Designing a minibinder against a bacterial oxidoreductase

The target is a bacterial pyruvate/ketoisovalerate oxidoreductase catalytic domain-containing protein.

Target sequence: MEQQKNAKAKTMQVLIAGFGGQGVLFAGKFLAYLGMIGERQVSWLPSYGPEMRGGTANCSVILSSAPIGSPIVSAPDCLIAMNLPSFQKYQSQVKSGGVIVLDSSLIFNQPERGDLTVCSVPATQLAKDSGLEGLGNMILLGKFLRVCLPEQESAIGSALKKVVPAKKEHLMDANLRAISLGWNA

Starting binder sequence: EIKVAESFEEFKKYIEKGETPAIPPEKGREVLEYLRKKGYSQEEIIEIMDKPFKLYEEYLEEKLKEQ

Computed backbone of the complex, before any changes:
Amino acid sequence: MEQQKNAKAKTMQVLIAGFGGQGVLFAGKFLAYLGMIGERQVSWLPSYGPEMRGGTANCSVILSSAPIGSPIVSAPDCLIAMNLPSFQKYQSQVKSGGVIVLDSSLIFNQPERGDLTVCSVPATQLAKDSGLEGLGNMILLGKFLRVCLPEQESAIGSALKKVVPAKKEHLMDANLRAISLGWNA
Amino acid sequence: EIKVAESFEEFKKYIEKGETPAIPPEKGREVLEYLRKKGYSQEEIIEIMDKPFKLYEEYLEEKLKEQ
């Protein structure tokens, strides 16, 4: 624990990838606000390839204690994969020693790499079983936070308030429950 | 009708007028770097960029319905 008092600039590069831009973008935007509340420099960059129509969307999120140069995440520390095509496309880009958080309800393959931490969470099924349909993205994010940013736990509510529309305050509880479910999965 | 900025230069002109166009995601890096140069805060950049991408998704959905 002494290392945190003497830590140098740390940069965490996160790639969130799945179907549909809004669920991916929402998760990424939440993470960016979480980083800002933690007084980090942040970068949030959505991306859609030519396959966006019925294919994948992704979101590059960088959290850093130092200024961020490029917003491009080409070698993520963590991949959050919400579907099989995204997992297949991006798994090889994850840094050695990095983390993959994946939805095991939809992804049955394991990475062809022995150098990663793999967190398999059946997020889509858990969402269905818990009355949280459509919040599998936030369940996966909860697991990511437990593994990669556990020190940010107390800021989750404040970050959600930044991204959940004021008109839809009733969604705050559902999102908090989804994050907790993934955190404890 | 959703207006699409098909170049970074078009995007800059819209923003200077106080307007928000849709923008293809592949232009996102240039937009982000431009906003940083203009001195926008991190929060402002996120909120400015969020709307063009949502508008672009709506634009594409409209084009798919025409087919």

All structures and outcomes described here are computed predictions, and none comes from an experiment.

Round 1 makes four replacements in the starting binder, which serves as the baseline: P25→D, R29→V, F53→V and L64→E. On the target, P25 touches S47 and Y48, R29 touches P71 and I72, F53 meets P46, and L64 meets R53. The set is predicted to be tolerated, with no real change, so the baseline stays. D25 adds hydrogen bonds to target S47 and the Y48 backbone, V29 reaches target L45, V53 reaches target L25, and E64 forms a salt bridge with target R53. Extra contacts need not add up to a gain.

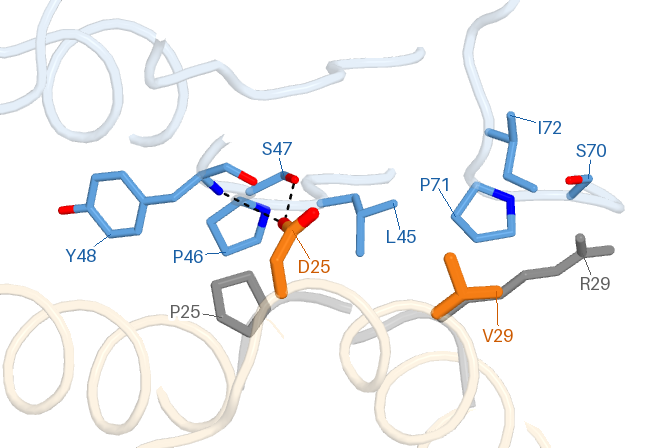
P25→D and R29→V near target S47, Y48, P71 and I72, with old side chains gray, new ones orange and target residues blue. Throughout, dashed lines are the polar contacts of just the one model drawn; the text goes by what most predictions agree on, which may be fewer bonds.

Round 2 tries R36→F. The arginine hydrogen-bonds to target S43 and the backbone of target G69. The replacement is disfavored by the calculation and dropped. Phenylalanine rests against S43 without those bonds, and a bulky, nonpolar ring may sit poorly beside these polar groups.

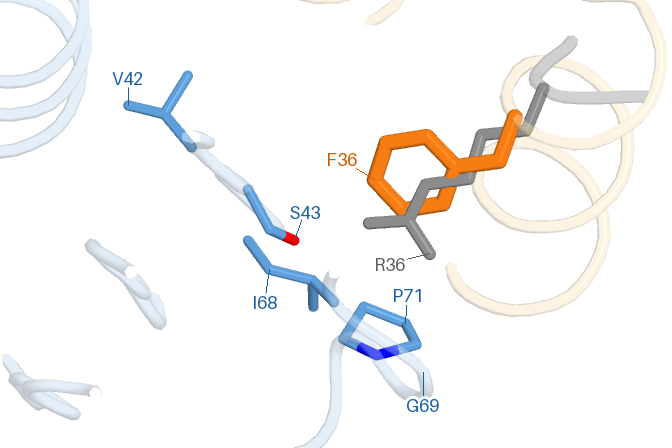
R36→F with target S43, I68 and G69.

In round 3, E57→V replaces a helix 3 glutamate that lies against target Y48 and hydrogen-bonds to it. The variant is expected to be a stronger binder and becomes the baseline. Valine touches target G21, Q22 and Y48, while binder F53 gains contact with target L25 and a backbone hydrogen bond to Y48. A compact, uncharged side chain probably lets the helix settle closer here.

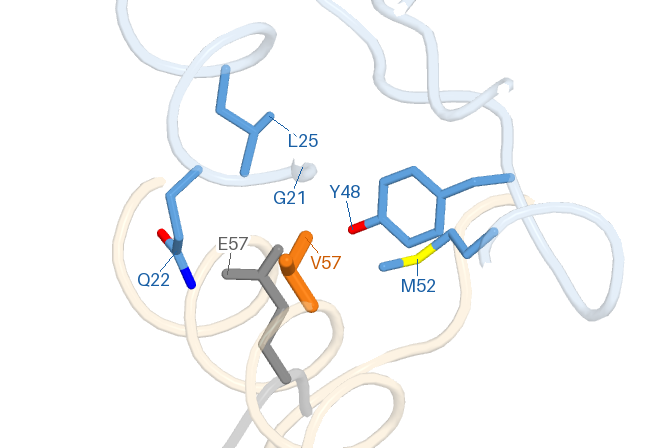
E57→V with target G21, Q22 and Y48.

Round 4 combines R29→K, I46→T, F53→L and V57→N. On the target, R29 touches L45, P71 and I72; I46 touches K29, M36 and W44; F53 touches L25, W44, P46 and Y48; and V57 touches G21, Q22 and Y48. Together they are predicted to diminish binding greatly and are discarded. The model cannot place this binder reliably, so there are no new contacts to read. Losing nonpolar surface at several sites could be the cause, but no single replacement can be blamed.

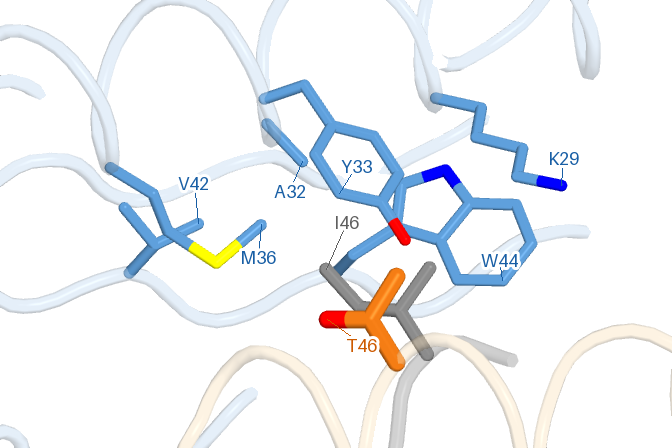
I46→T with target K29, M36 and W44.

Round 5 tests Y56→F, at a tyrosine that leans on target Y48. This is expected to give a weaker binder, and the tyrosine stays. Phenylalanine makes no lasting contact with the target, and the backbone bond from binder F53 to Y48 disappears. The missing hydroxyl may help position the ring, though it has no evident bonding partner on the target.

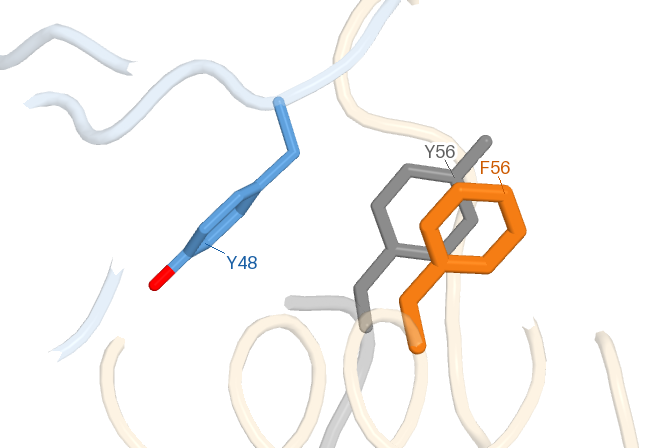
Y56→F beside target Y48.

Round 6 brings I46→F, where isoleucine nestles among target K29, M36 and W44. The calculation strongly disfavors it, leaving the baseline unchanged. The ring keeps K29 and W44 and reaches target A32 and Y33, but leaves M36. The salt bridge from binder E47 to K29 also breaks, which suggests that the ring is too large and displaces its neighbors.

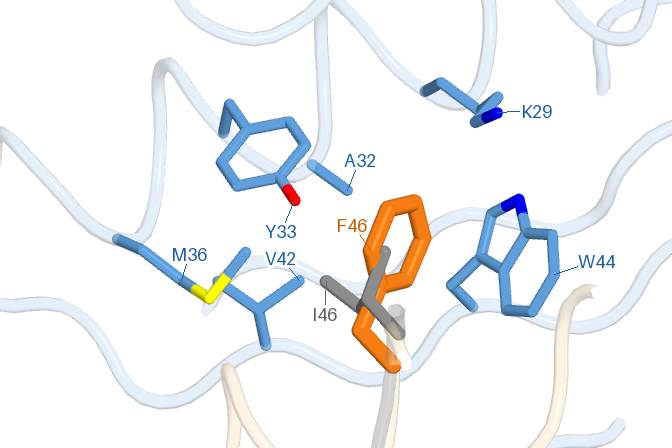
I46→F among target K29, A32, Y33, M36 and W44.

Round 7 reverses a charge with K54→E. The lysine's backbone hydrogen-bonds to target Q22, and its positive charge lies near that of target K29. The replacement is predicted to be severely damaging and is not kept. Glutamate only grazes target Q22 and L25, and binder I46 loses target M36. Removing a repulsion might have been expected to help, and the contacts do not fully explain so large a drop.

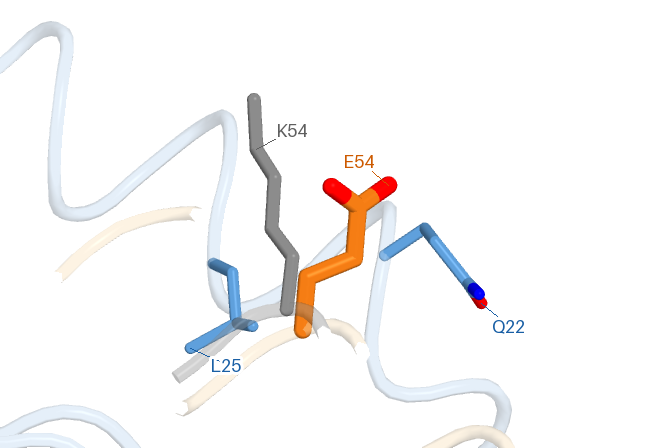
K54→E near target Q22 and L25.

Round 8 joins R29→N, E33→A, I46→L and V57→P. R29 lies along target L45, P71 and I72, E33 brushes P71, I46 sits by target K29, M36 and W44, and V57 meets target G21, Q22 and Y48. The combination is expected to be a weaker binder and is set aside. The binder shifts position: N29 hydrogen-bonds to target S70, L46 adds target Y33, and neither A33 nor P57 holds a contact. Proline may distort helix 3, although its effect is not isolated.

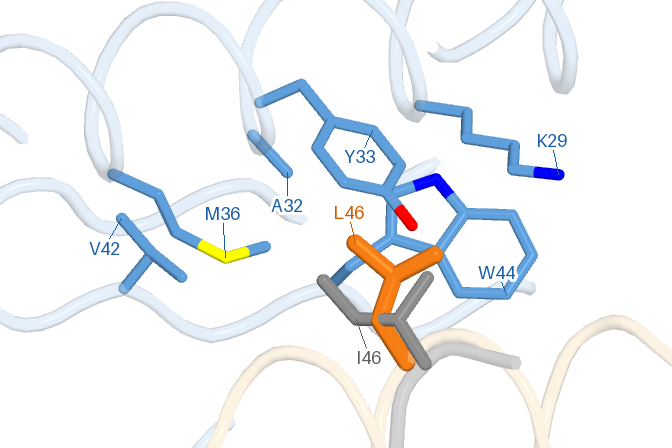
I46→L with target K29, Y33, M36 and W44.

In round 9, D50→E lengthens an acid that touches target W44 and forms a salt bridge with target K29. The change is predicted to diminish binding, so aspartate remains. Glutamate keeps both partners, but binder F53 loses W44 and its backbone bond to target Y48. The extra methylene may nudge the helix out of place, even as binder R36 gains hydrogen bonds elsewhere.

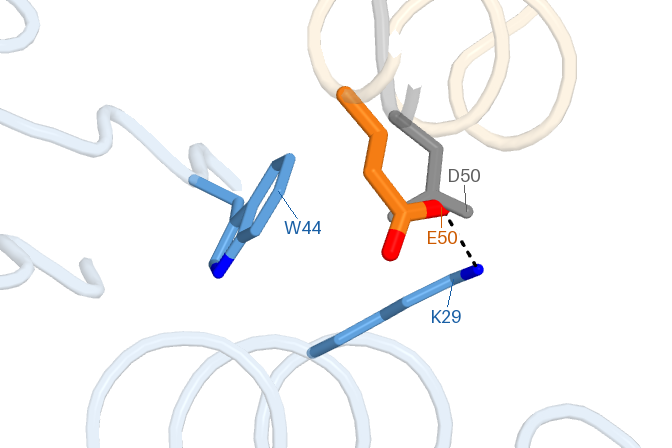
D50→E with target K29 and W44.

Round 10 makes R29→M, L32→W, E47→D and V57→R. On the target, R29 contacts L45, P71 and I72, L32 contacts L45, E47 bonds to K29 and Y33, and V57 contacts G21, Q22 and Y48. The calculation disfavors the group, and the baseline holds. W32 spreads over target S43 and I68 through P71, but M29 loses L45, D47 loses the K29 salt bridge, and R57 retains only Y48. Those losses plausibly outweigh the tryptophan's wider reach.

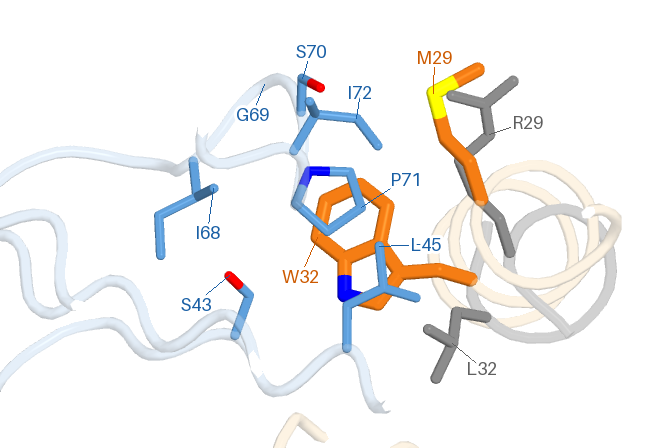
L32→W and R29→M near target S43, L45 and I68 through I72.

Round 11 returns to position 36 with R36→S. In the present baseline, the arginine has no persistent target contact. Serine is predicted to be tolerated, bringing no clear gain, and is not adopted. It makes no contact either, and binder Q42 and I46 lose target M36. Arginine thus seems dispensable here, so the cost in round 2 may have come from the ring itself.

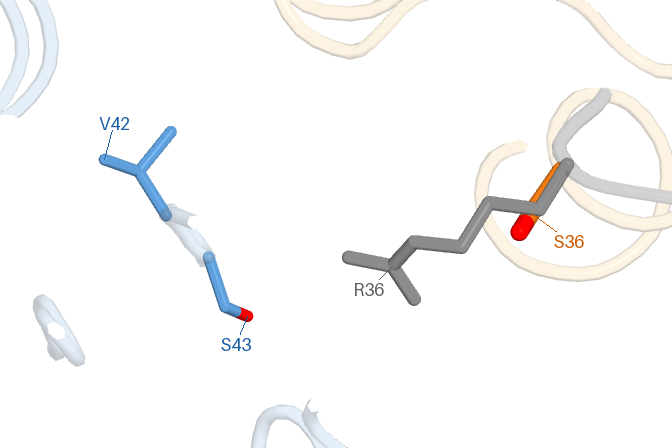
R36→S near target V42 and S43.

Round 12 adds a hydroxyl through F53→Y. The phenylalanine lies against target L25, W44 and P46, with its backbone bonded to target Y48. A weaker binder is expected, and phenylalanine is retained. Tyrosine keeps only P46, while binder V57 loses target G21 and Q22. This largely nonpolar site probably accommodates the hydroxyl poorly.

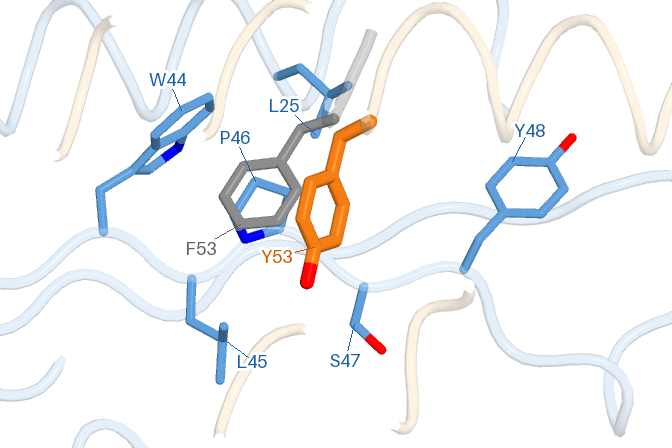
F53→Y with target L25, W44, P46 and Y48.

Round 13 examines L32→I, at a helix 2 leucine resting on target L45. It is predicted to be advantageous and joins V57 in the baseline. Isoleucine makes only glancing contact with target W44 and L45, so the contacts do not account for the improvement. Its different branching may alter how the binder's own helices fit together.

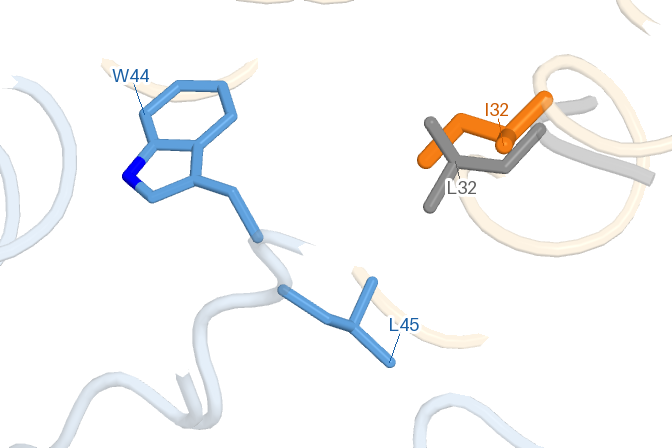
L32→I beside target W44 and L45.

Round 14 groups P25→L, V31→I, Q42→E and K54→E. P25 touches target P46, S47 and Y48, V31 has no regular target partner, Q42 touches target M36 and V42 and bonds to the R40 and V42 backbones, and K54 meets target Q22. The variant is expected to be a far weaker binder and is rejected. The binder moves, leaving its L25 with only S47, E42 with only V42, and I31 and E54 with no steady partner. K54→E was costly alone and may contribute again.

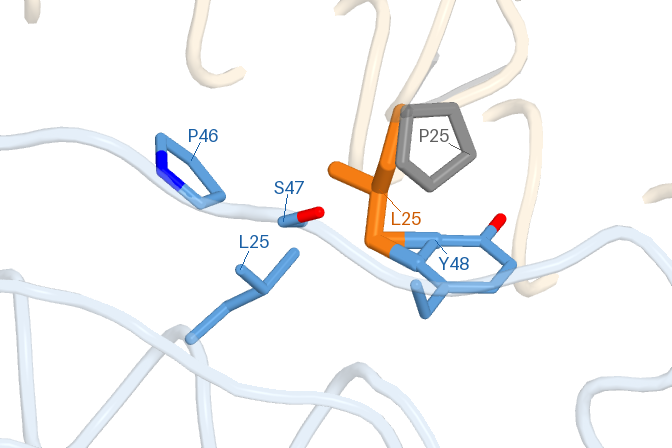
P25→L near target P46, S47 and Y48, with the old binder laid onto the new pose.

Round 15 shortens an acid with E43→D. The glutamate lies against target Y33 and M36 and forms a salt bridge with target K162. The calculation disfavors this by a wide margin, so glutamate stays. Aspartate hydrogen-bonds to Y33 but loses M36 and K162. Binder Q42 also loses its bonds to the target backbone, and binder E47 its bridge to target K29. The shorter chain probably cannot reach K162, unsettling the surrounding network.

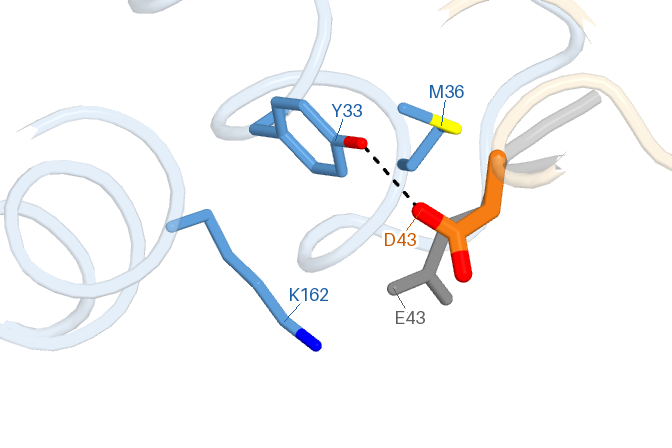
E43→D with target Y33, M36 and K162.

Round 16 applies I46→L, E47→Q, Y56→F and L60→T. On the target, I46 meets K29, M36 and W44, E47 bonds to K29 and Y33, Y56 meets Y48, and L60 meets Y48 and M52. The set is predicted to be damaging and is not carried forward. L46 adds Y33, but Q47 and F56 make only faint contacts and T60 has none that lasts. Losing the K29 salt bridge and the cover around Y48 could both matter.

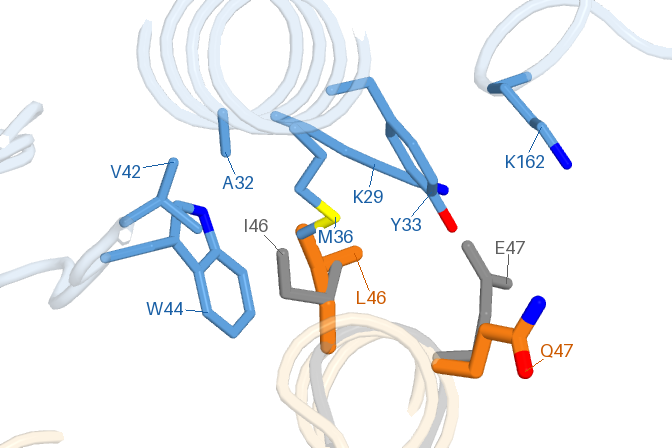
I46→L and E47→Q with target K29, Y33, M36 and W44.

Round 17 introduces S7→T, E33→L, K37→E and P52→M, all at binder positions without steady target contact. The combination is predicted to boost binding and becomes the baseline. Among the new residues only L33 reaches the target, brushing G69 and P71. Binder I32 now lies against target L45 and P71, and R36 bonds to the backbone of target I68. Removing a proline may also steady helix 3, but the credit belongs to the whole set.

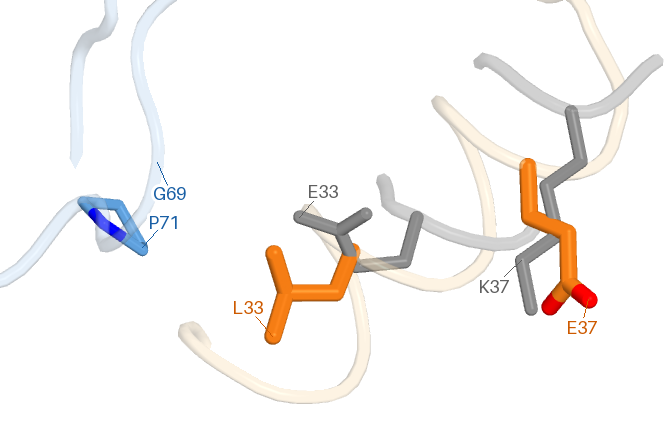
E33→L and K37→E near target G69 and P71.

This last baseline is the best design overall, carrying S7→T, L32→I, E33→L, K37→E, P52→M and E57→V. It is expected to be a far stronger binder than the starting design, and its interface is modelled with confidence.

Final binder sequence: EIKVAETFEEFKKYIEKGETPAIPPEKGREVILYLREKGYSQEEIIEIMDKMFKLYVEYLEEKLKEQ

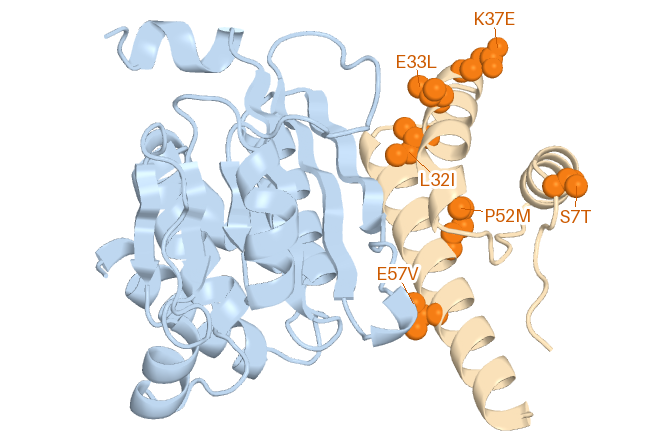
The final complex, with the target pale blue, the binder pale orange and side chains that differ from the start as orange spheres.

The predictions favor a binder whose helix 3 pairs closely fitted nonpolar side chains with acids of the right length. Binder I46, M49 and F53 cover the target surface formed by L25, M36, W44 and P46. Binder E43 reaches target K162, E47 and D50 pair with target K29, and Q42 bonds to the backbone of target V42. On helix 2, binder P25 meets target Y48, while R29 and I32 cover target L45, P71 and I72. Isoleucine is preferred to leucine at binder position 32, and valine to glutamate at 57, although V57 is not among the final model's main contacts.

The calculations argue most strongly against an aromatic ring at binder position 46, a shorter acid at 43 and a charge reversal at 54. They also disfavor a longer acid at 50, phenylalanine at 36, adding a hydroxyl at 53 and removing one at 56. Even small changes of length or polarity can disturb the modelled contacts of neighboring residues, so each replacement is best judged across the whole interface.